# Fitting a minibinder to a DSBA-like thioredoxin domain

A tryptophan lying between the cysteines of a Cys-Gly-Trp-Cys motif is the landmark of this binding site. It belongs to the target, a DSBA-like thioredoxin domain-containing protein, which is paired here with an 87-residue minibinder.

Target sequence: MILHYVYDPLCGWCYGAKPLVQAAQAVLPVIAHGGGMMTGANRQMVSPQLRSYVMPHDRRIAEYSGQPFGEAYFEGLLRDHSAVFDSAPPIAAVLAAEQMTGRGLELLGRLQSAHYVEGRRIADESVLFELAQGMGLARETFERAFRAADTEGHIRNSRALLAKVGGQGFPTLAPEHNDQFTLIDIGPWLGKPQAFAQWLGQSLPEQGSSDSGAACSLDGCVD

Starting binder: GEDFDAEDDFAFAMIQQFARNFPGEEQLRRFLEKMSKASGISVEELERLVRNLDNLSPEEREKLANAFDRAMDRYHFDFFFFPRRRR

The two are predicted to dock like this:
């Protein structure tokens, strides 16, 4: 049994799901797949329009998840019109940490806090290298792994997986057992990471897939 | 207000990118159903709006943008965006 986590480092609901993903790691293997929400032509310059759009969503994420959002994010980063939201560099950093030590998800959590609490530019390589070094990843080794990561290929594979499991966005949590995928509705679990871990431990793997007839994603099926 | 106009314009531009790069009719249908549940607007009306993006009135744009935002909030996810593919 493996939990597939399709995410993006700049996805607010992924930050909301961070405690759930961390709790899941104590129960079963979790594999992270960086989907590239804001890459290439979809990179976003910070602007008054972006700030006005994301802040109401950020408040709802805080309400549902209990995750902290910092003044440095709302009044610093979101007002810094020289900043760019680019998903590819932080995905490459997660890949590098995973390749070096299997600590990709630990670095992802640190990047999310740096972004949403500390207002730091996680698209900047210098910021990524500093954060990885703060976790104990040797700087020169991390930089080599970062530059060697096949980030474009990883993003392509992540998007293919998202489509395969019937997910429509980030985060998508898809347990795999015997080459069958299901989708977890995170809504009931937001803000309740211990209950989520207990549910995971009880729901997997002795039962197998109980919803083999329900191939719906994101609770699109009506029971 | 620029805040009101700016927020609606940004949301609508994101909906246009999503709709033009939507992976298929099944995923579009699931998306419309979630928007309908979140907004109370019928699937048929939402489909009409999505299929006529370039010709929506300001009121219709606001209606679609609000339904989109409510779906993301209710179902706790952000939609991914693909660049328009060059051949």
């Amino acid at each position: 049994m493996i939990l597939h986590y399709v995410y993006d480092p700049l996805c607010g609901w992924c930050y909301g799901a961070k405690p759930l993903v961390q709790a899941a790691q104590a129960v079963l293997p979790v594999i992270a797949h960086g989907g590239g929400m804001m890459t290439g032509a979809n990179r976003q310059m910070v602007s008054p329009q972006l700030r006005s759009y994301v802040m109401p969503h950020d408040r709802r994420i805080a309400e549902y998840s209990g995750q902290p959002f910092g003044e440095a994010y709302f009044e610093g980063l979101l007002r810094d019109h020289s900043a760019v939201f680019d998903s590819a560099p932080p995905i490459a950093a997660v890949l590098a940490a995973e390749q070096m030590t299997g600590r990709g998800l630990e670095l992802l959590g640190r990047l999310q806090s740096a972004h949403y609490v500390e207002g730091r530019r996680i698209a900047d390589e210098s910021v990524l290298f500093e954060l990885a070094q703060g976790m104990g990843l040797a700087r020169e080794t991390f930089e080599r792994a970062f530059r060697a990561a096949d980030t474009e290929g990883h993003i392509r594979n992540s998007r293919a997986l998202l489509a395969k499991v019937g997910g429509q966005g980030f985060p998508t949590l898809a347990p795999e057992h015997n080459d069958q995928f299901t989708l977890i509705d995170i809504g009931p679990w937001l803000g309740k990471p211990q209950a989520f871990a207990q549910w995971l431990g009880q729901s997997l793997p002795e039962q197998g897939s109980s919803d083999s007839g329900a191939a719906c994603s994101l609770d699109g099926c009506v029971d | 207000g620029e805040d009101f106009d700016a927020e609606d314009d940004f949301a609508f531009a994101m909906i246009q990118q999503f709709a033009r790069n939507f992976p298929g009719e099944e995923q579009l249908r699931r998306f419309l159903e979630k928007m309908s549940k979140a907004s109370g607007i019928s699937v048929e009306e939402l489909e009409r709006l999505v299929r006529n993006l370039d010709n929506l009135s300001p009121e219709e744009r606001e209606k679609l943008a609000n339904a989109f935002d409510r779906a993301m909030d209710r179902y706790h996810f952000d939609f991914f965006f693909f660049p328009r593919r060059r051949r």

All structures and outcomes here come from computational prediction of the interface, not from measurement. Each mutant makes its replacements in the running best, initially the starting binder, and is compared with it.

## H76R and F81Y

Does the H76R, F81Y mutant hold on to the target more tightly?

Result: Seemingly not; its predicted grip loosens. Binder His76, in a loop near the end of the chain, originally nestles against target Trp13, Tyr64, Ile186, Gly187 and Leu190, while binder Phe81 meets target Asn42. The mutant cannot be placed reliably, so its contacts are unknown.

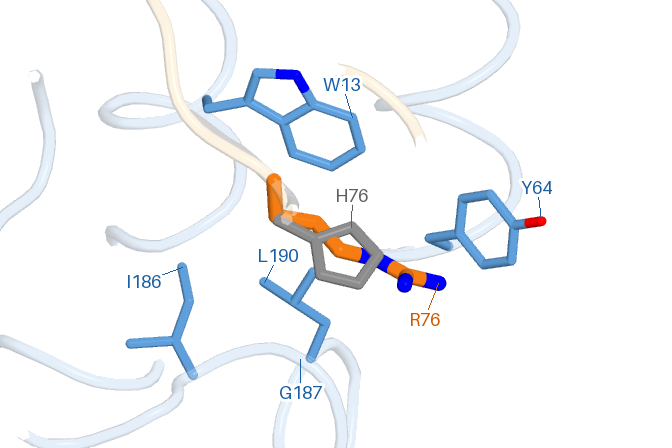
H76R beside target Trp13, Tyr64 and Ile186, with the old side chain gray, the new one orange and target residues blue. Here and below, any dashes link polar atoms that lie close in one sampled model; only those that persist from model to model count as bonds in the text.

## F22M and K34E

Do F22M and K34E make this a weaker binder?

Result: Yes, it is predicted to be weaker. Binder Phe22, in a loop, has no lasting target contact, and Lys34 in helix 2 only grazes target Gln168. These sparse contacts do not explain the decline, and the mutant's placement is uncertain.

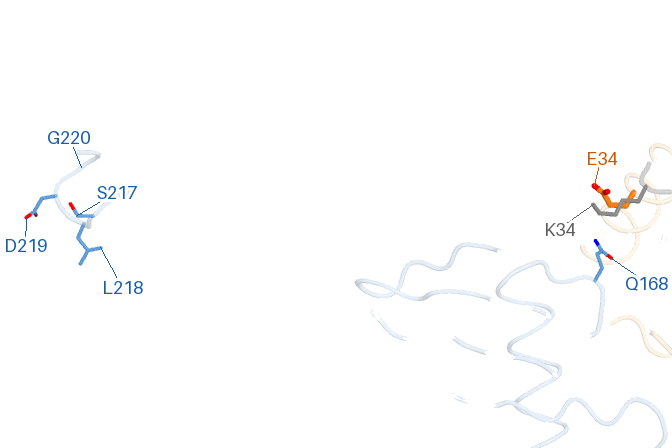
K34E with target Gln168, Ser217 and Asp219.

## A11M and H76Q

Do A11M and H76Q strengthen binding?

Result: No, predicted binding stays about the same. In binder helix 1, Met11 rests on target Tyr53 as alanine does. Binder Gln76 keeps target Trp13, Ile186 and Leu190 but gives up Tyr64 and Gly187. Glutamine, polar and near histidine in size, may be a tolerable substitute, although gains and losses elsewhere could mask a cost. The starting binder remains the running best.

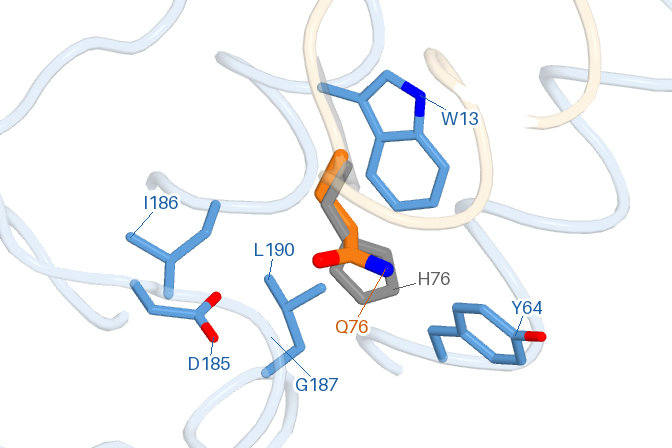
H76Q with target Trp13, Ile186 and Leu190.

## Q27L and F81Y

Do Q27L and F81Y improve complementarity at the interface?

Result: No, modelled binding worsens. Gln27 in binder helix 2 hydrogen-bonds to the backbone of target Gly167; leucine's side chain cannot, and merely brushes Gly166. Binder residue 81 shifts from target Asn42 to Met38 and Tyr53. Either the lost bond or the shifted ring could be responsible.

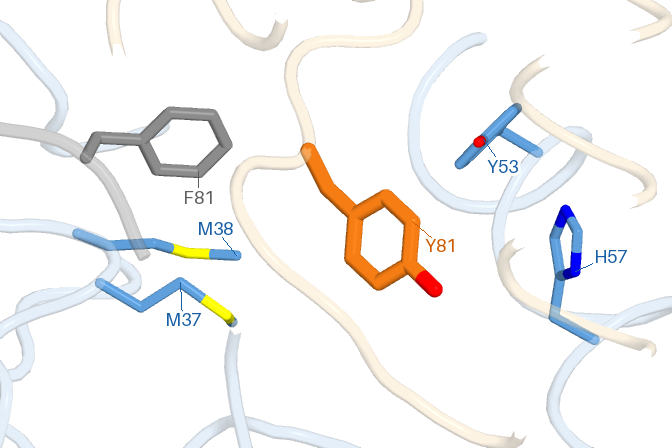
F81Y with target Met38 and Tyr53, the old binder laid onto the new pose.

## F10E and H76W

Does the F10E, H76W mutant grip the target more firmly?

Result: Seemingly not; its predicted hold is far looser. Phe10 in binder helix 1 lies against target Leu50 and Tyr53, a largely nonpolar surface that probably suits a charge poorly. Tryptophan may also be too bulky for the niche of binder His76. With no dependable model of the bound mutant, both explanations are tentative.

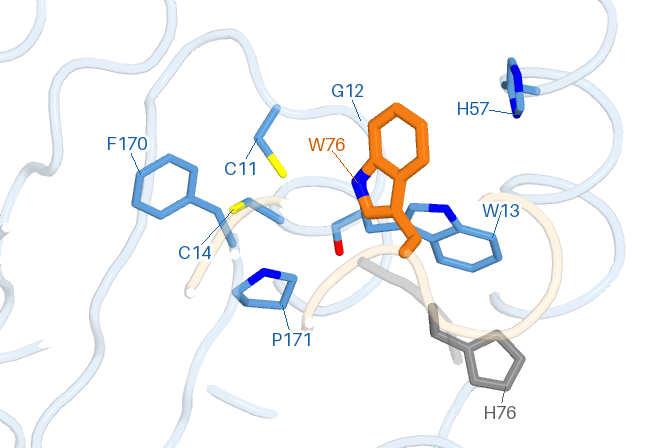
H76W with target Cys11, Trp13 and Phe170, the mutant laid onto the earlier design's pose.

## K34T and H76V

Would the binder be weaker with K34T and H76V?

Result: Yes, the prediction is a weaker binder. Its position on the target is unresolved. Binder Lys34 has little contact to lose, whereas a short, branched valine might fail to span target Trp13, Tyr64 and Leu190 as binder His76 does. The two effects cannot be separated.

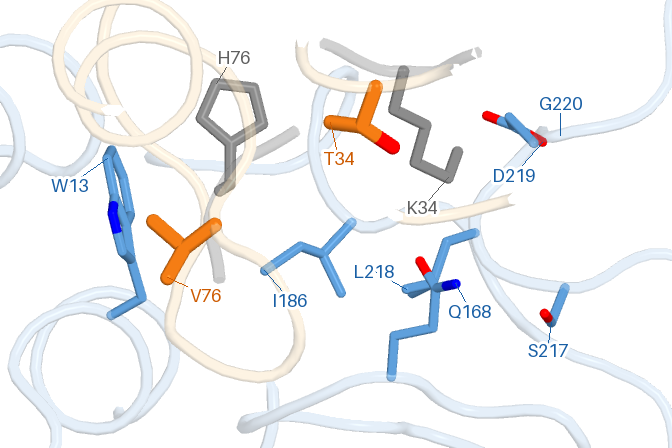
H76V and K34T with target Trp13, Gln168 and Ile186, the mutant laid onto the earlier design's pose.

## Q27R and F80Y

Is binding stronger with Q27R and F80Y?

Result: No, computed binding is much the same. Binder Arg27 loses the hydrogen bond to target Gly167 and only skims Ala163. In the binder loop, Tyr80 keeps target Leu162 and Phe170 while trading Gln168 and Gly169 for Arg159. This suggests that either aromatic ring can fit. The starting binder is still the running best.

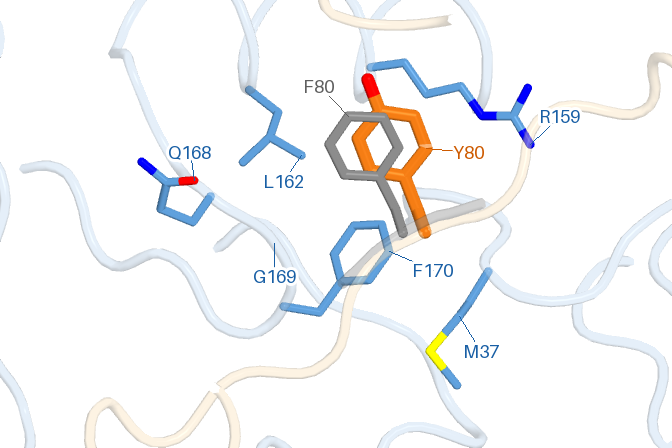
F80Y with target Arg159, Leu162 and Phe170.

## D73E and F77M

Do D73E and F77M make the two surfaces fit better?

Result: Yes, predicted binding improves greatly. Glu73 in binder helix 4 keeps aspartate's salt bridge with target Arg60, but hydrogen-bonds to Tyr64 instead of His57, plausibly through its longer reach. In the binder loop, flexible Met77 retains target Gln168 and Gly169 and adds Phe170.

Nearby, binder Phe80 forms a backbone-to-backbone hydrogen bond with target Gln168 and moves its packing from Leu162 and Gln168 to Met37 and Arg159. The loop may be better seated, though neither replacement can take sole credit. Both are carried forward in the new running best.

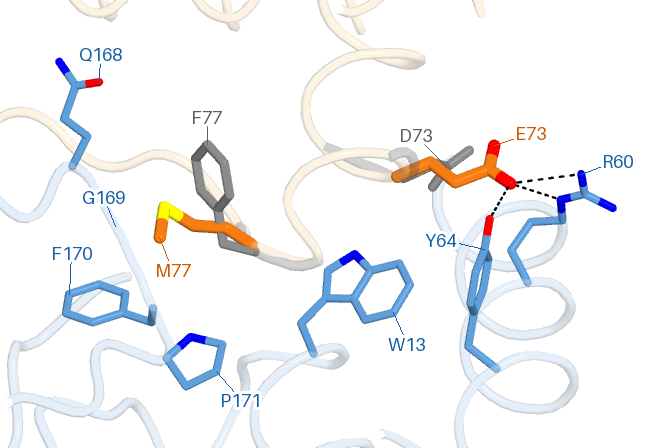
D73E and F77M with target Arg60, Tyr64, Gln168 and Phe170.

## E7A and F68L

Does the E7A, F68L mutant hold the target more tightly?

Result: Seemingly yes; its predicted grip tightens. In binder helix 1, Ala7 touches target Tyr53 as well as the Ser52 that glutamate meets. In helix 4, binder Phe68 scarcely reaches target Tyr53, and Leu68 makes no persistent contact.

Binder Ala6 and Phe10 gain contacts with target Gln49 and Gln44, respectively, and the backbone of binder Met72 hydrogen-bonds to target Trp13. Smaller side chains may let the helices settle closer. Both replacements join the running best.

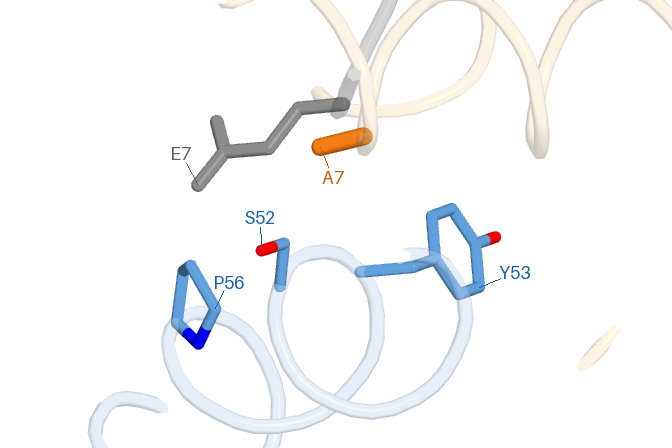
E7A with target Ser52, Tyr53 and Pro56.

## F80P and F81P

Might F80P and F81P make the binder weaker?

Result: Yes, it is predicted to be far weaker. Proline has no backbone NH, and binder Pro80 loses the backbone hydrogen bond with target Gln168, along with the Arg159 contact. Binder residue 81 moves from target Gln168 to Asn42, and binder Gln27 and Lys34 also lose hydrogen bonds to Gln168. Consecutive prolines probably force an unsuitable shape on the loop.

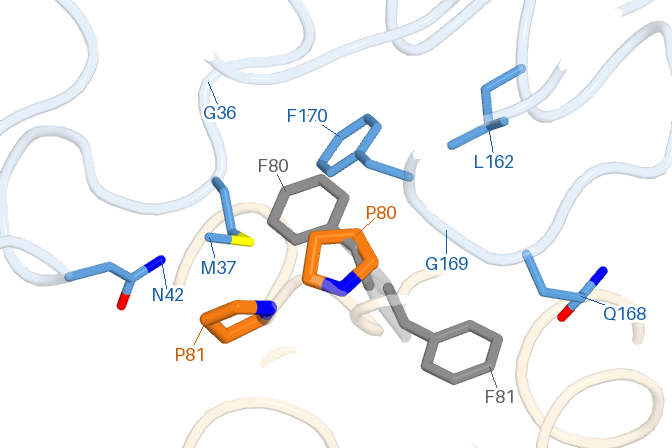
F80P and F81P with target Met37, Asn42, Gln168 and Phe170.

## A6D and M72Q

Do A6D and M72Q strengthen the binder's attachment?

Result: No, modelled binding stays about level. Asp6 in binder helix 1 meets target Gln49 just as alanine does. Gln72 in binder helix 4 keeps its links to target Trp13 and His57 and exchanges packing against Tyr53 for a hydrogen bond, perhaps an even trade. Neither replacement is kept.

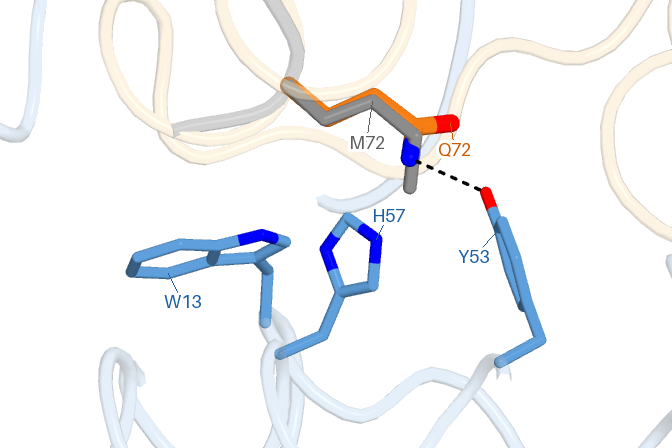
M72Q with target Trp13, Tyr53 and His57.

## F80G and F81I

Is the interface more complementary with F80G and F81I?

Result: No, predicted binding worsens. Binder Gly80 preserves the backbone bond with target Gln168 but has no ring to lay against Met37, Arg159 and Phe170. Binder Ile81 loses steady contact with target Gln168. Backbone pairing alone apparently cannot make up for the missing aromatic surface.

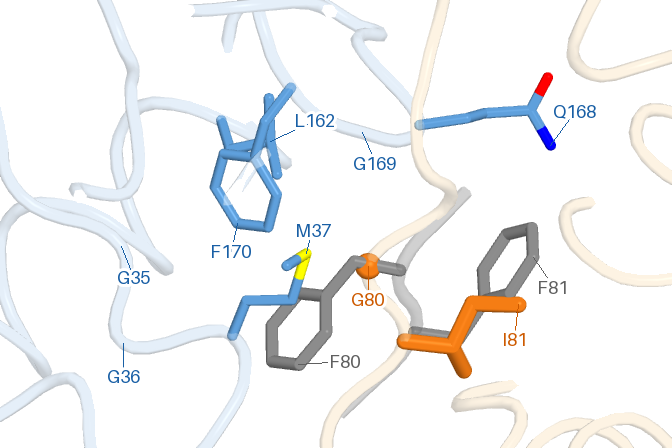
F80G and F81I with target Met37, Gln168 and Phe170.

## M77F and D78E

Does the M77F, D78E mutant cling more tightly to the target?

Result: Seemingly not; its computed grip loosens sharply. Binder Phe77 still meets target Gln168 and Gly169. Its loop neighbour Glu78 keeps aspartate's contact with target Cys11 and hydrogen bonds to the Gly12 and Phe170 backbones, and adds Trp13. These local contacts hardly explain so large a drop. Binder Gln27 does lose its hydrogen bonds to target Gln168, hinting that extra bulk in the loop disturbs the wider fit.

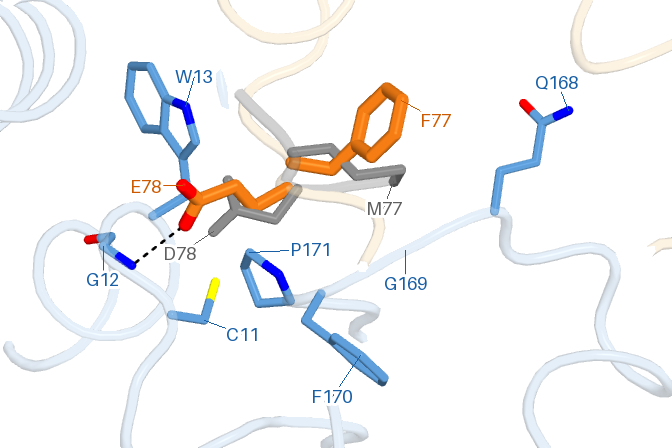
M77F and D78E with target Cys11, Gly12, Trp13 and Phe170.

## F10A and D78K

Do F10A and D78K leave the binder weaker?

Result: Yes, weaker binding is predicted. Binder Ala10 keeps target Tyr53 but loses Gln44, Gln49 and Leu50. Binder Lys78 retains backbone pairing with target Phe170, yet leaves Cys11 and Gly12 for Met37. Lost nonpolar packing and a long, positive side chain near the cysteine motif could both contribute.

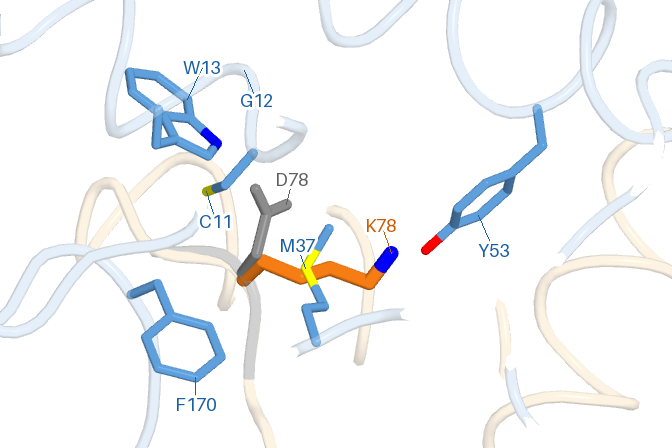
D78K with target Cys11, Gly12, Met37 and Phe170.

## Q17K and D78N

Does binding grow stronger with Q17K and D78N?

Result: No, it is expected to stay about the same. Lys17 in binder helix 1 hydrogen-bonds to target Asn42 as glutamine does. Binder Asn78 loses the bond to target Gly12, keeps Cys11 and the Phe170 backbone pairing, and adds Met37. Compact size may therefore matter more than negative charge at this position. The running best is unchanged.

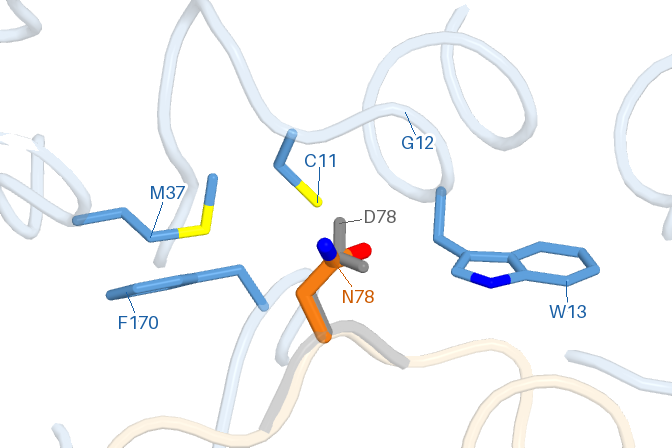
D78N with target Cys11, Gly12, Met37 and Phe170.

## F31M and M77I

Do F31M and M77I improve the fit to the target?

Result: No, computed binding worsens. Residue 31 in binder helix 2 only brushes target Gln168 in either form. Binder Ile77 keeps target Gln168 and Gly169 and even adds Phe170, but binder Gln27 loses a hydrogen bond to Gln168, and binder Met72 leaves target Tyr53. Branching close to the backbone may sit awkwardly in the loop, though F31M could also contribute.

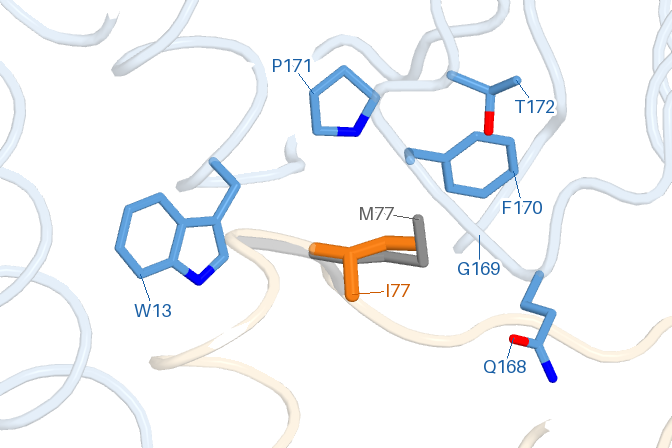
M77I with target Gln168, Gly169 and Phe170.

## What this target wants from a binder

The best design overall carries E7A, F68L, D73E and F77M. It is predicted to bind far better than the starting binder, and its interface is modelled with confidence.

Final binder: GEDFDAADDFAFAMIQQFARNFPGEEQLRRFLEKMSKASGISVEELERLVRNLDNLSPEEREKLANALDRAMERYHMDFFFFPRRRR

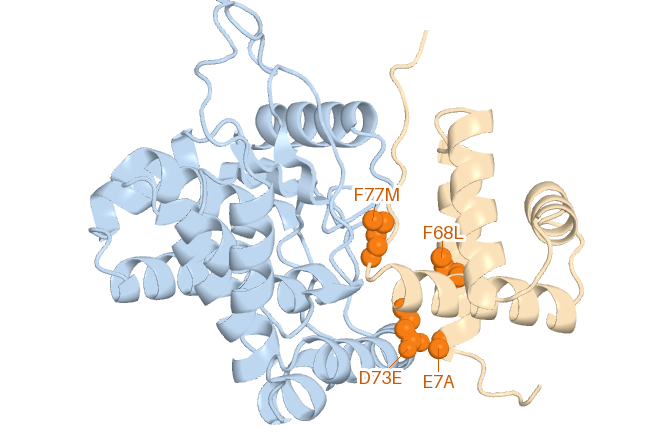
The final complex, with the target pale blue, the binder pale orange and side chains that differ from the start as orange spheres.

Because the replacements come in pairs, preferences at single positions are inferences. In the binder loop, the predictions favor a medium-sized polar residue such as His76 beside target Trp13, and a flexible, unbranched Met77 along target Gln168 and Gly169. They also favor a compact aspartate or asparagine at binder position 78, next to target Cys11, and an aromatic ring at position 80 against target Phe170. The backbones of these last two binder residues pair with target Phe170 and Gln168, respectively.

In the binder helices, the predictions favor Glu73 reaching target Arg60 and Tyr64, Phe10 covering target Leu50 and Tyr53, and a polar residue such as Gln27 near target Gln168. The smaller Ala7 and Leu68 are favored together.

The predictions disfavor mutants with arginine, tryptophan or valine at binder position 76, phenylalanine or isoleucine at 77, or the longer glutamate or lysine at 78. They likewise argue against removing the ring at position 10, or replacing the phenylalanines at 80 and 81 with prolines or with glycine and isoleucine.